The target was a metal-dependent phosphohydrolase from Cytophagales.

Target sequence: MNFQKAKAYAITRLQQELPENLYYHGLHHTLDVCQSIEKLAIREHVQAEDLVILRTAGLYHDIGFVEQYQCNEPIACRIVRESLPYFDYTSTQIDIICKIILSTQIPQRPHTHLEMIMCDADLDYLGRDDFFEISRTLLKEWIEFGIINSTQEWNRKQISFFQQHHYYTLTARNLREPLKLKHLHELQRVLTS

Starting binder sequence: KPTPAEEFAEMLREIVASMSAEDREALKRFLRKERKKNKRRGDRAIAAFVTIVLVYLDEYDQQ

Predicted complex (target, then binder):
């Protein structure tokens, strides 16, 4: 696996080809998720080859947004299969990476430890101090793409999402669940006001 | 038995290593122009492939 070339390719595609109106799903989101992966992977004892697989999945997980907003994860997998063979990834490694990427599709359905780490990294922000700042970018993006029609609809969807979401790894539960719960209570207060 | 992608990657490593620095820089300038042109035309597959070649050229010159 030539991770350095795979990374250069993904970052170049994300910089050059993402629509300008992706306020949440920009390059900054991919990089933020990659930072969360590093933190979780160390504490979850992810080993050398699996760490490269997970890092690659993080860089590529939203690359499908260069083509399409809806159902972007299958498109990310197509891009992975078209690019990573040129960077010394095997078909087995590529299959694992694609399964990790597909597990992030909402509702999340991870089955392996690497898939659980990726899912927790992708939603790390729910339990962080910057949650409301990041959440506003997703609201702006959803308005732009016609996904919601009102802030009341947004608030209801956010509360429902928080109530259904659970972190999969012990690390993410310990690190992020307390503040995530505080955010849920804040969202519920706003709805009832 | 190597895949077509593995064969191409090996050929590309050999070609890039055999070029002068001036020839690599000239090719990178040409490929960046071609990528921009193909992106404007919506030719994603061509732009994506040009990006693979540029990754090999840029990484060679940074070592």
């Amino acid at each position: 696996m030539n991770f350095q070339k795979a990374k250069a390719y993904a970052i170049t595609r994300l910089q050059q080809e993402l629509p300008e109106n992706l306020y949440y799903h920009g390059l900054h989101h991919t990089l933020d998720v990659c930072q969360s992966i590093e933190k979780l992977a160390i504490r979850e004892h992810v080993q050398a080859e699996d760490l490269v697989i997970l890092r690659t999945a993080g860089l590529y997980h939203d690359i499908g947004f260069v083509e399409q907003y809806q159902c972007n994860e299958p498109i990310a997998c197509r891009i992975v299969r078209e690019s990573l063979p040129y960077f010394d990834y095997t078909s087995t490694q590529i299959d694992i990476i694609c399964k990790i990427i597909l597990s992030t599709q909402i509702p999340q359905r991870p089955h392996t430890h690497l898939e659980m780490i990726m899912c927790d990294a992708d939603l790390d922000y729910l339990g962080r101090d910057d949650f409301f700042e990041i959440s506003r970018t997703l609201l702006k993006e959803w308005i732009e793409f016609g996904i919601i029609n009102s802030t009341q609809e947004w608030n209801r969807k956010q509360i429902s999402f928080f109530q259904q979401h659970h972190y999969y790894t012990l690390t993410a539960r310990n690190l992020r669940e307390p503040l995530k719960l505080k955010h849920l209570h804040e969202l519920q207060r706003v709805l009832t006001s | 038995k190597p895949t077509p992608a593995e064969e191409f990657a090996e050929m590309l490593r050999e070609i890039v290593a055999s070029m002068s620095a001036e020839d690599r820089e000239a090719l990178k300038r040409f490929l960046r122009k071609e990528r921009k042109k193909n992106k404007r035309r919506g030719d994603r597959a061509i732009a994506a492939f040009v990006t693979i070649v540029l990754v090999y050229l840029d990484e060679y010159d940074q070592q």

All structures and binding effects described here were computed, so however plausible, they remain unmeasured predictions.

## Trial 1: F49M and Y56H

Binder Phe49 lay against target Tyr86, while binder Tyr56 touched target Lys5 and Phe87 and hydrogen-bonded to the Tyr86 backbone. The F49M/Y56H variant was predicted to bind worse and was dropped. Met49 and His56 kept the packing partners, but the hydrogen bond disappeared, and binder Arg13 came near the like-charged target Lys5. Either edit could have been responsible.

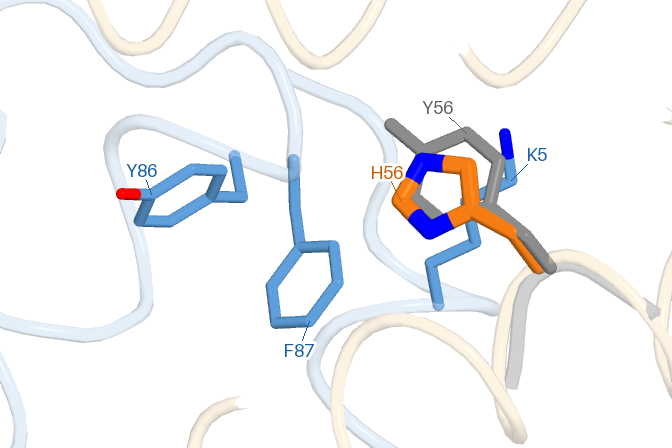
Y56H beside target Lys5, Tyr86 and Phe87, with the old side chain gray, the new one orange and target residues blue. Each close-up shows one of several predicted models, with close polar atoms joined by dashes; some don't hold up in repeat predictions, and the text doesn't count them.

## Trial 2: A5L and F49I

Binder Ala5, in the first helix, touched target Pro85 and Tyr86, and binder Phe49 also met Tyr86. The A5L/F49I change hurt predicted binding and was not kept. Leu5 retained both neighbors and binder Glu59 gained a salt bridge to target Lys5, but Ile49 had no consistent target contact. Isoleucine may have been too short, though it was not tested alone.

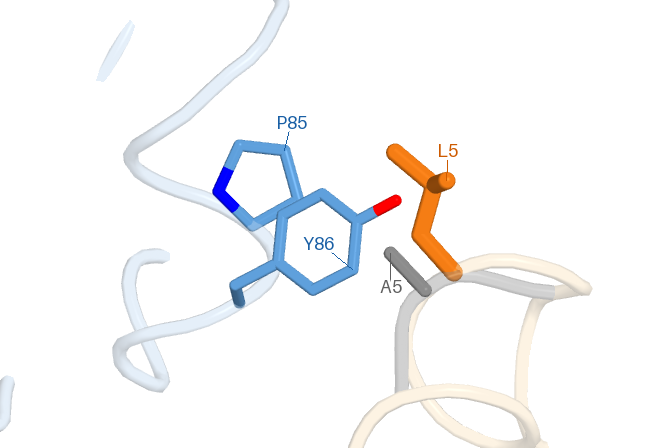
A5L beside target Pro85 and Tyr86.

## Trial 3: A5Q and Y56F

Binder Ala5 rested on target Pro85 and Tyr86, and binder Tyr56 bonded to the Tyr86 backbone beside Lys5 and Phe87. In terms of predicted binding, A5Q/Y56F was neither a gain nor a loss, so the starting design stayed. Gln5 kept its contacts. Phe56 lost the hydrogen bond but lay against all three target residues, and binder Glu59 formed a salt bridge with Lys5. The hydroxyl seemed dispensable in this combination.

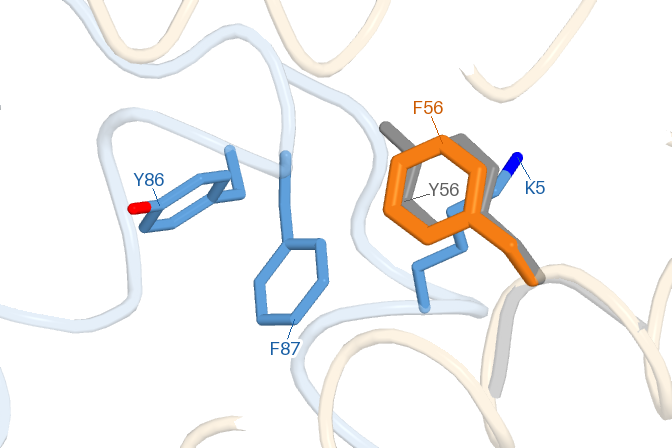
Y56F with target Lys5, Tyr86 and Phe87.

## Trial 4: T51L

Binder Thr51, in the third helix, touched target Tyr9 and Thr12. When T51L was introduced, predicted binding improved, making this the best design so far. Leu51 kept both contacts and reached target Arg13. The longer, nonpolar side chain probably covered more of this target helix, outweighing a lost hydrogen bond between binder Lys39 and the target Gln16 backbone.

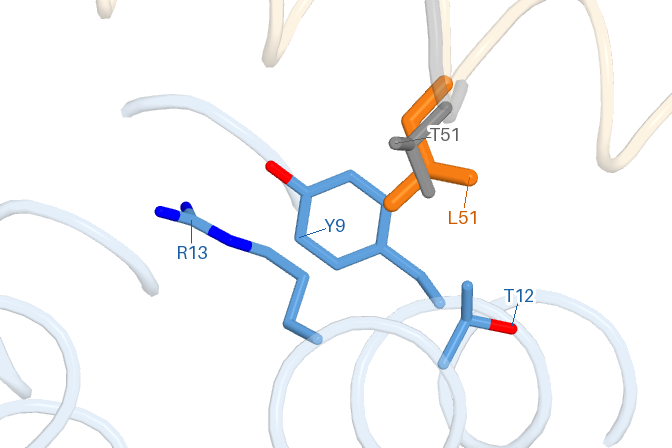
T51L with target Tyr9, Thr12 and Arg13.

## Trial 5: V55A and E59A

Binder Val55 sat among target Lys5, Ala8, Tyr9 and Phe87, and binder Glu59 touched Lys5. The V55A/E59A variant was predicted to bind far worse and was discarded. It could not be placed reliably on the target. Shortening both side chains may have removed too much contact around Lys5, but their separate effects were unresolved.

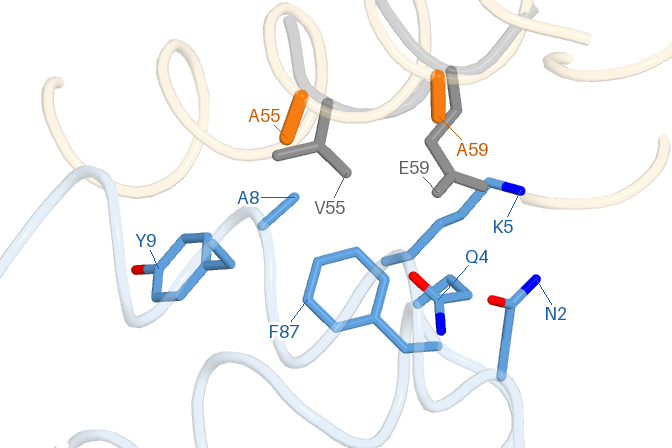
V55A and E59A overlaid on the earlier pose, near target Lys5, Ala8, Tyr9 and Phe87.

## Trial 6: R44H and Y56E

Binder Arg44 formed a salt bridge with target Glu67, and binder Tyr56 met target Lys5, Phe87 and the Tyr86 backbone. The R44H/Y56E change badly hurt predicted binding and was dropped. No dependable complex emerged. Mostly uncharged histidine would replace the salt bridge poorly, and glutamate would put a charge beside Phe87, so either might have contributed.

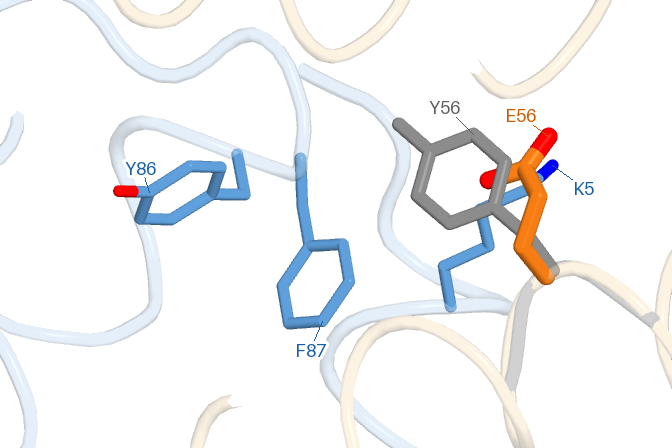
Y56E overlaid on the earlier pose, near target Lys5, Tyr86 and Phe87.

## Trial 7: F49W

Binder Phe49 leaned on target Tyr86. In terms of predicted binding, F49W was a large step backward and was not kept. The binder's placement became uncertain. Tryptophan's double ring may have been too bulky for the space beside Tyr86.

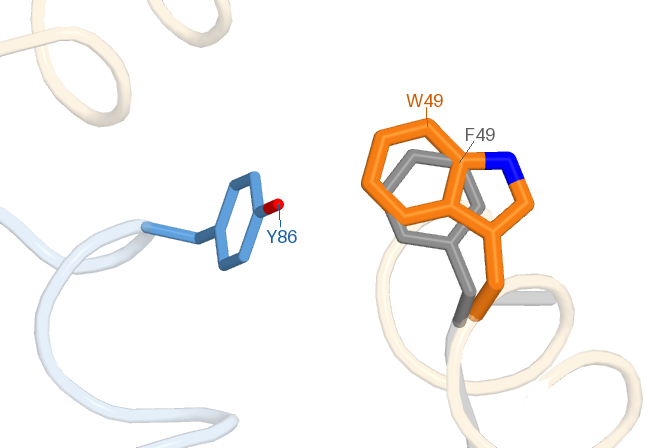
F49W overlaid on the earlier pose, beside target Tyr86.

## Trial 8: Y56Q

Binder Tyr56 touched target Lys5 and Phe87 and bonded to the Tyr86 backbone. When Y56Q was introduced, predicted binding weakened sharply, and tyrosine stayed. The variant had no trustworthy placement. Glutamine can hydrogen-bond but has no ring, so this result, together with trial 3, suggested that aromatic packing mattered more than the bond.

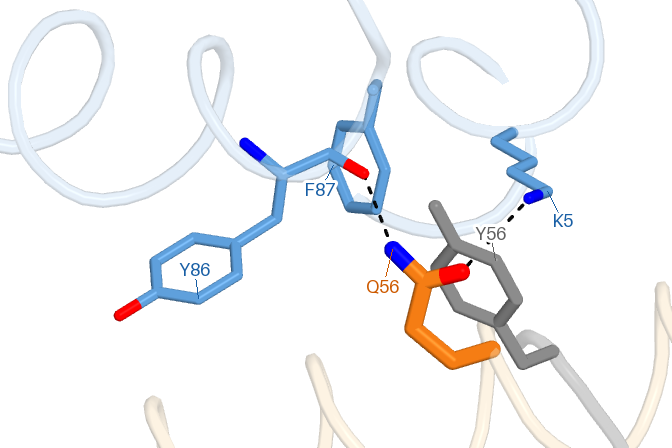
Y56Q with target Lys5, Tyr86 and Phe87.

## Trial 9: E59A

Binder Glu59, near the end of the third helix, lay against target Lys5. The E59A variant was predicted to bind far worse and was set aside. Its position on the target was unresolved, and that modest contact did not explain so large a loss. The result also meant that V55A need not have caused the drop in trial 5.

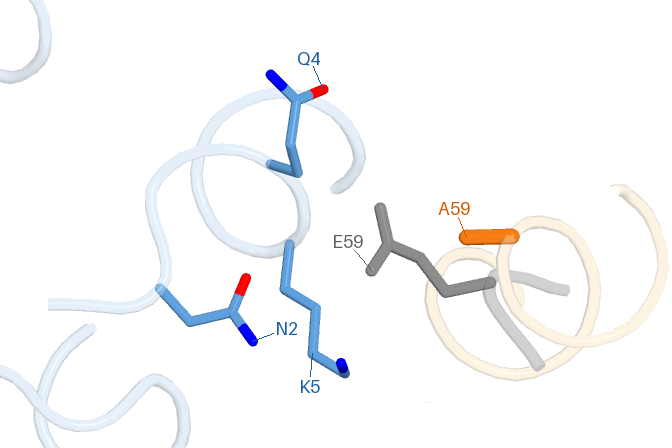
E59A overlaid on the earlier pose, near target Asn2, Gln4 and Lys5.

## Trial 10: F49Y

The ring of binder Phe49 contacted target Tyr86. The F49Y change greatly hurt predicted binding and was discarded. No reliable binding arrangement was found. With only a hydroxyl added, the result suggested a snug site with little tolerance for extra length or polarity.

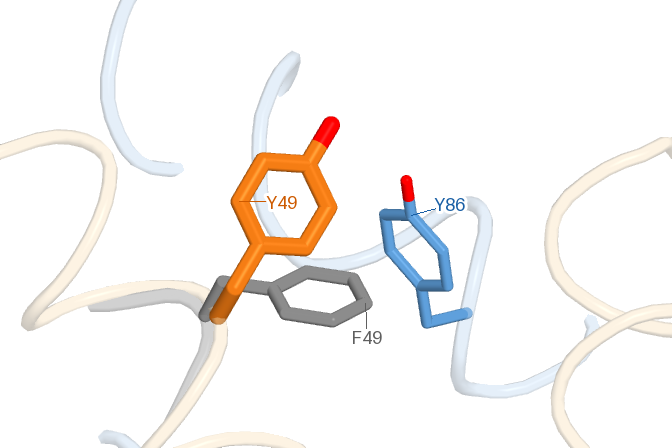
F49Y overlaid on the earlier pose, beside target Tyr86.

## Trial 11: F49D and L51N

Binder Phe49 met target Tyr86, and binder Leu51 covered target Tyr9, Thr12 and Arg13. In terms of predicted binding, F49D/L51N fell far behind the best design so far and was dropped. The modelled complex was unreliable. Both edits put short polar groups where hydrophobic ones had met tyrosines, probably weakening the packing.

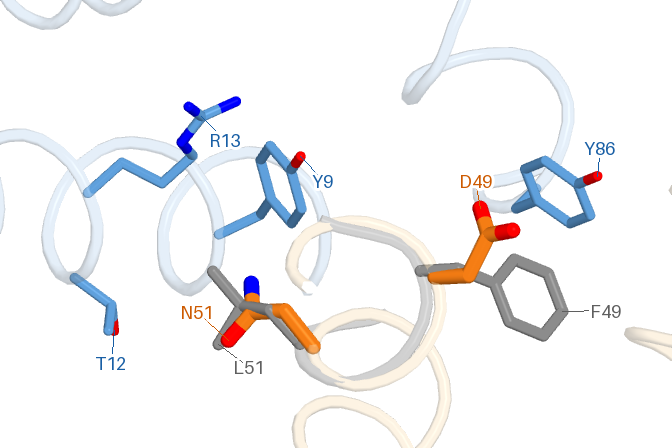
L51N and F49D overlaid on the earlier pose, near target Tyr9, Thr12, Arg13 and Tyr86.

## Trial 12: K39L and A48N

Binder Lys39, in the second helix, grazed target Gln16 and Glu17, while binder Ala48 just reached target Tyr9 and Arg13. When K39L and A48N were introduced, predicted binding weakened greatly, and the pair was not kept. The binder had no well-defined position. Such light contacts explained little, though asparagine might have crowded Tyr9.

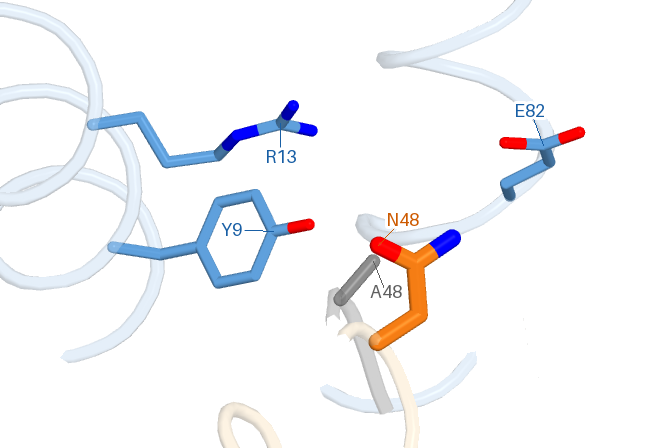
A48N overlaid on the earlier pose, near target Tyr9, Arg13 and Glu82.

## Trial 13: I52L

Binder Ile52 nestled among target Tyr9, Tyr86 and Phe87. The I52L variant was predicted to bind far worse, so isoleucine stayed. No convincing placement emerged. Leucine is the same size but branches farther from the backbone, which suggested that this aromatic cluster was sensitive to shape.

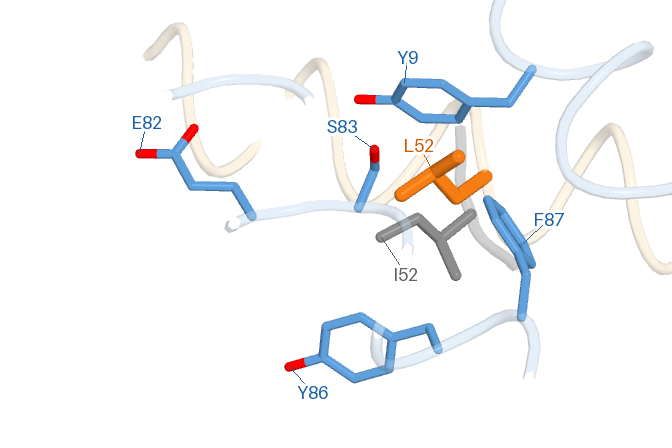
I52L overlaid on the earlier pose, near target Tyr9, Tyr86 and Phe87.

## Trial 14: R44L and Y56W

Binder Arg44 paired with target Glu67, and binder Tyr56 met target Lys5, Phe87 and the Tyr86 backbone. The R44L/Y56W change hurt predicted binding and was dropped. Leu44 made no lasting target contact. Trp56 kept Lys5 and the backbone hydrogen bond but lost Phe87, while binder Ile52 gained target Ser83. The missing salt bridge or the lost aromatic contact could have accounted for the decline.

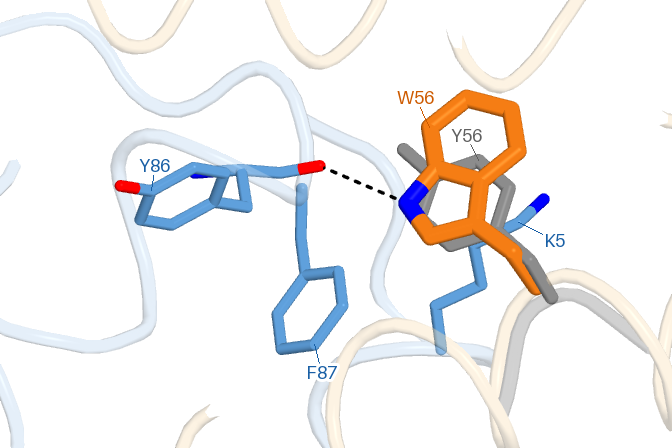
Y56W with target Lys5, Tyr86 and Phe87.

## Trial 15: F8L and E59A

Binder Phe8, in the first helix, touched target Tyr86, and binder Glu59 touched target Lys5. In terms of predicted binding, F8L/E59A was an improvement and became the best design so far. Leu8 and Ala59 kept those partners, although binder Arg44 approached the like-charged target Arg78.

E59A alone had fared badly, so F8L appeared to rescue it, perhaps by letting the helices settle differently around Tyr86. The contacts did not show how, and F8L was never tried alone.

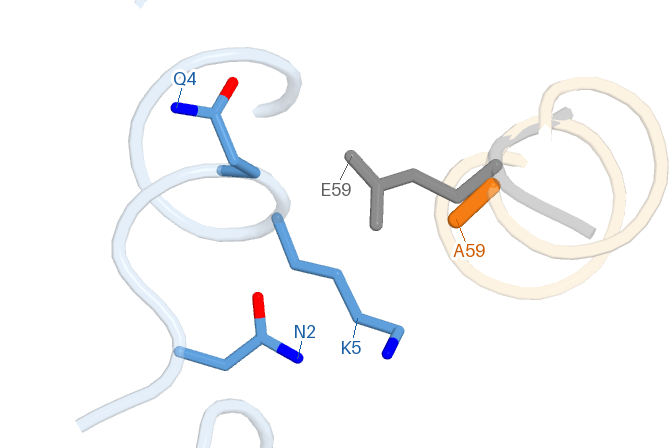
E59A with target Asn2, Gln4 and Lys5.

## Trial 16: R35F and I52K

Binder Arg35 hydrogen-bonded to target Gln16 and formed a salt bridge with Glu17, while binder Ile52 sat among target Tyr9, Tyr86 and Phe87. When R35F and I52K were introduced, predicted binding weakened severely, and both were discarded. The complex could not be modelled with confidence. Phenylalanine could not make arginine's polar bonds, and lysine would bring charge into the aromatic cluster, so both were plausible causes.

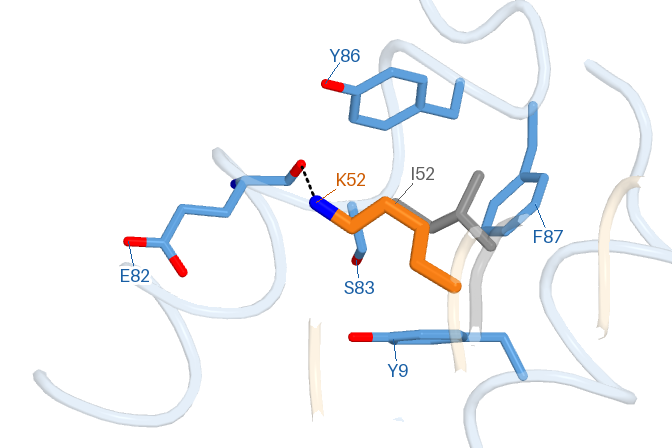
I52K with target Tyr9, Tyr86 and Phe87.

## Trial 17: K39L

Binder Lys39 rested against target Glu17 without a salt bridge. The K39L variant was predicted to bind better and became the best design so far. Leu39 kept that contact, and binder Arg44 no longer sat close to target Arg78. Leucine may have packed better against the stem of Glu17, and like-charge repulsion may have eased. This cast suspicion on A48N in trial 12, although that variant also lacked F8L and E59A.

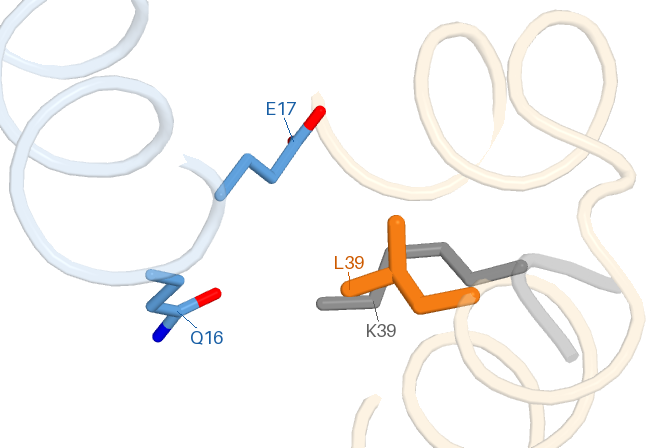
K39L with target Gln16 and Glu17.

## Trial 18: V55Q

Binder Val55 was surrounded by target Lys5, Ala8, Tyr9 and Phe87. The V55Q change badly hurt predicted binding and was not kept. The variant found no reliable seat on the target. A longer, polar side chain probably suited this close, largely nonpolar site poorly.

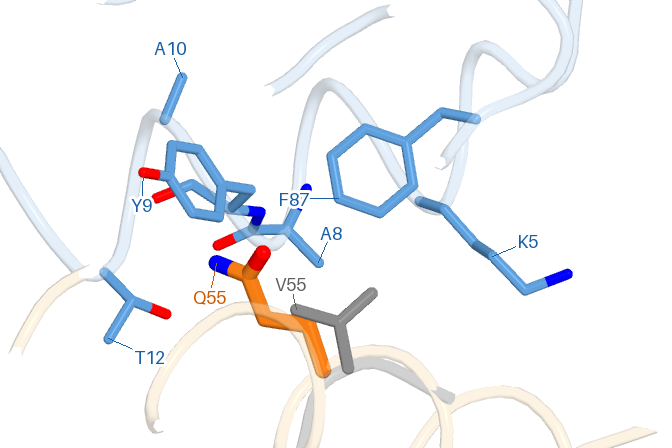
V55Q overlaid on the earlier pose, near target Lys5, Ala8, Tyr9 and Phe87.

## The final design

The best design overall came from trial 17 and carried F8L, K39L, T51L and E59A. It had a confidently modelled interface and was predicted to bind far better than the start.

Final binder sequence: KPTPAEELAEMLREIVASMSAEDREALKRFLRKERKKNLRRGDRAIAAFVLIVLVYLDAYDQQ

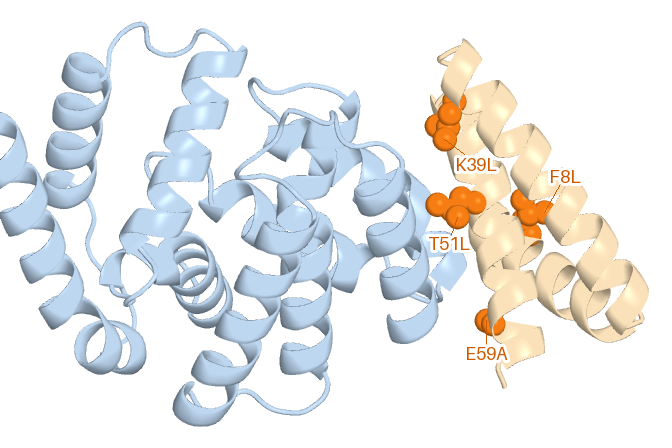
The whole final complex, with the target pale blue, the binder pale orange and side chains that differ from the start as orange spheres.

The predictions favored close-fitting hydrophobic side chains on the binder's third helix, facing target Tyr9, Tyr86 and Phe87. That meant phenylalanine at 49, leucine at 51, isoleucine at 52 and valine at 55. Position 56 did best with tyrosine, or with phenylalanine alongside A5Q. From the first helix, binder Ala5, Leu8 and Ala9 also covered target Tyr86.

Around this core, the favored design kept binder Arg13, Arg35 and Arg44 facing target Asp88, Glu17 and Glu67, respectively, though none was tested alone. Leucine was preferred to lysine at binder position 39, and Ala59 was favored only in designs that also had Leu8.

The predictions argued against polar or charged replacements in the core and larger rings at position 49. They also discouraged assuming that similar residues were interchangeable, since even F49Y and I52L brought large predicted losses.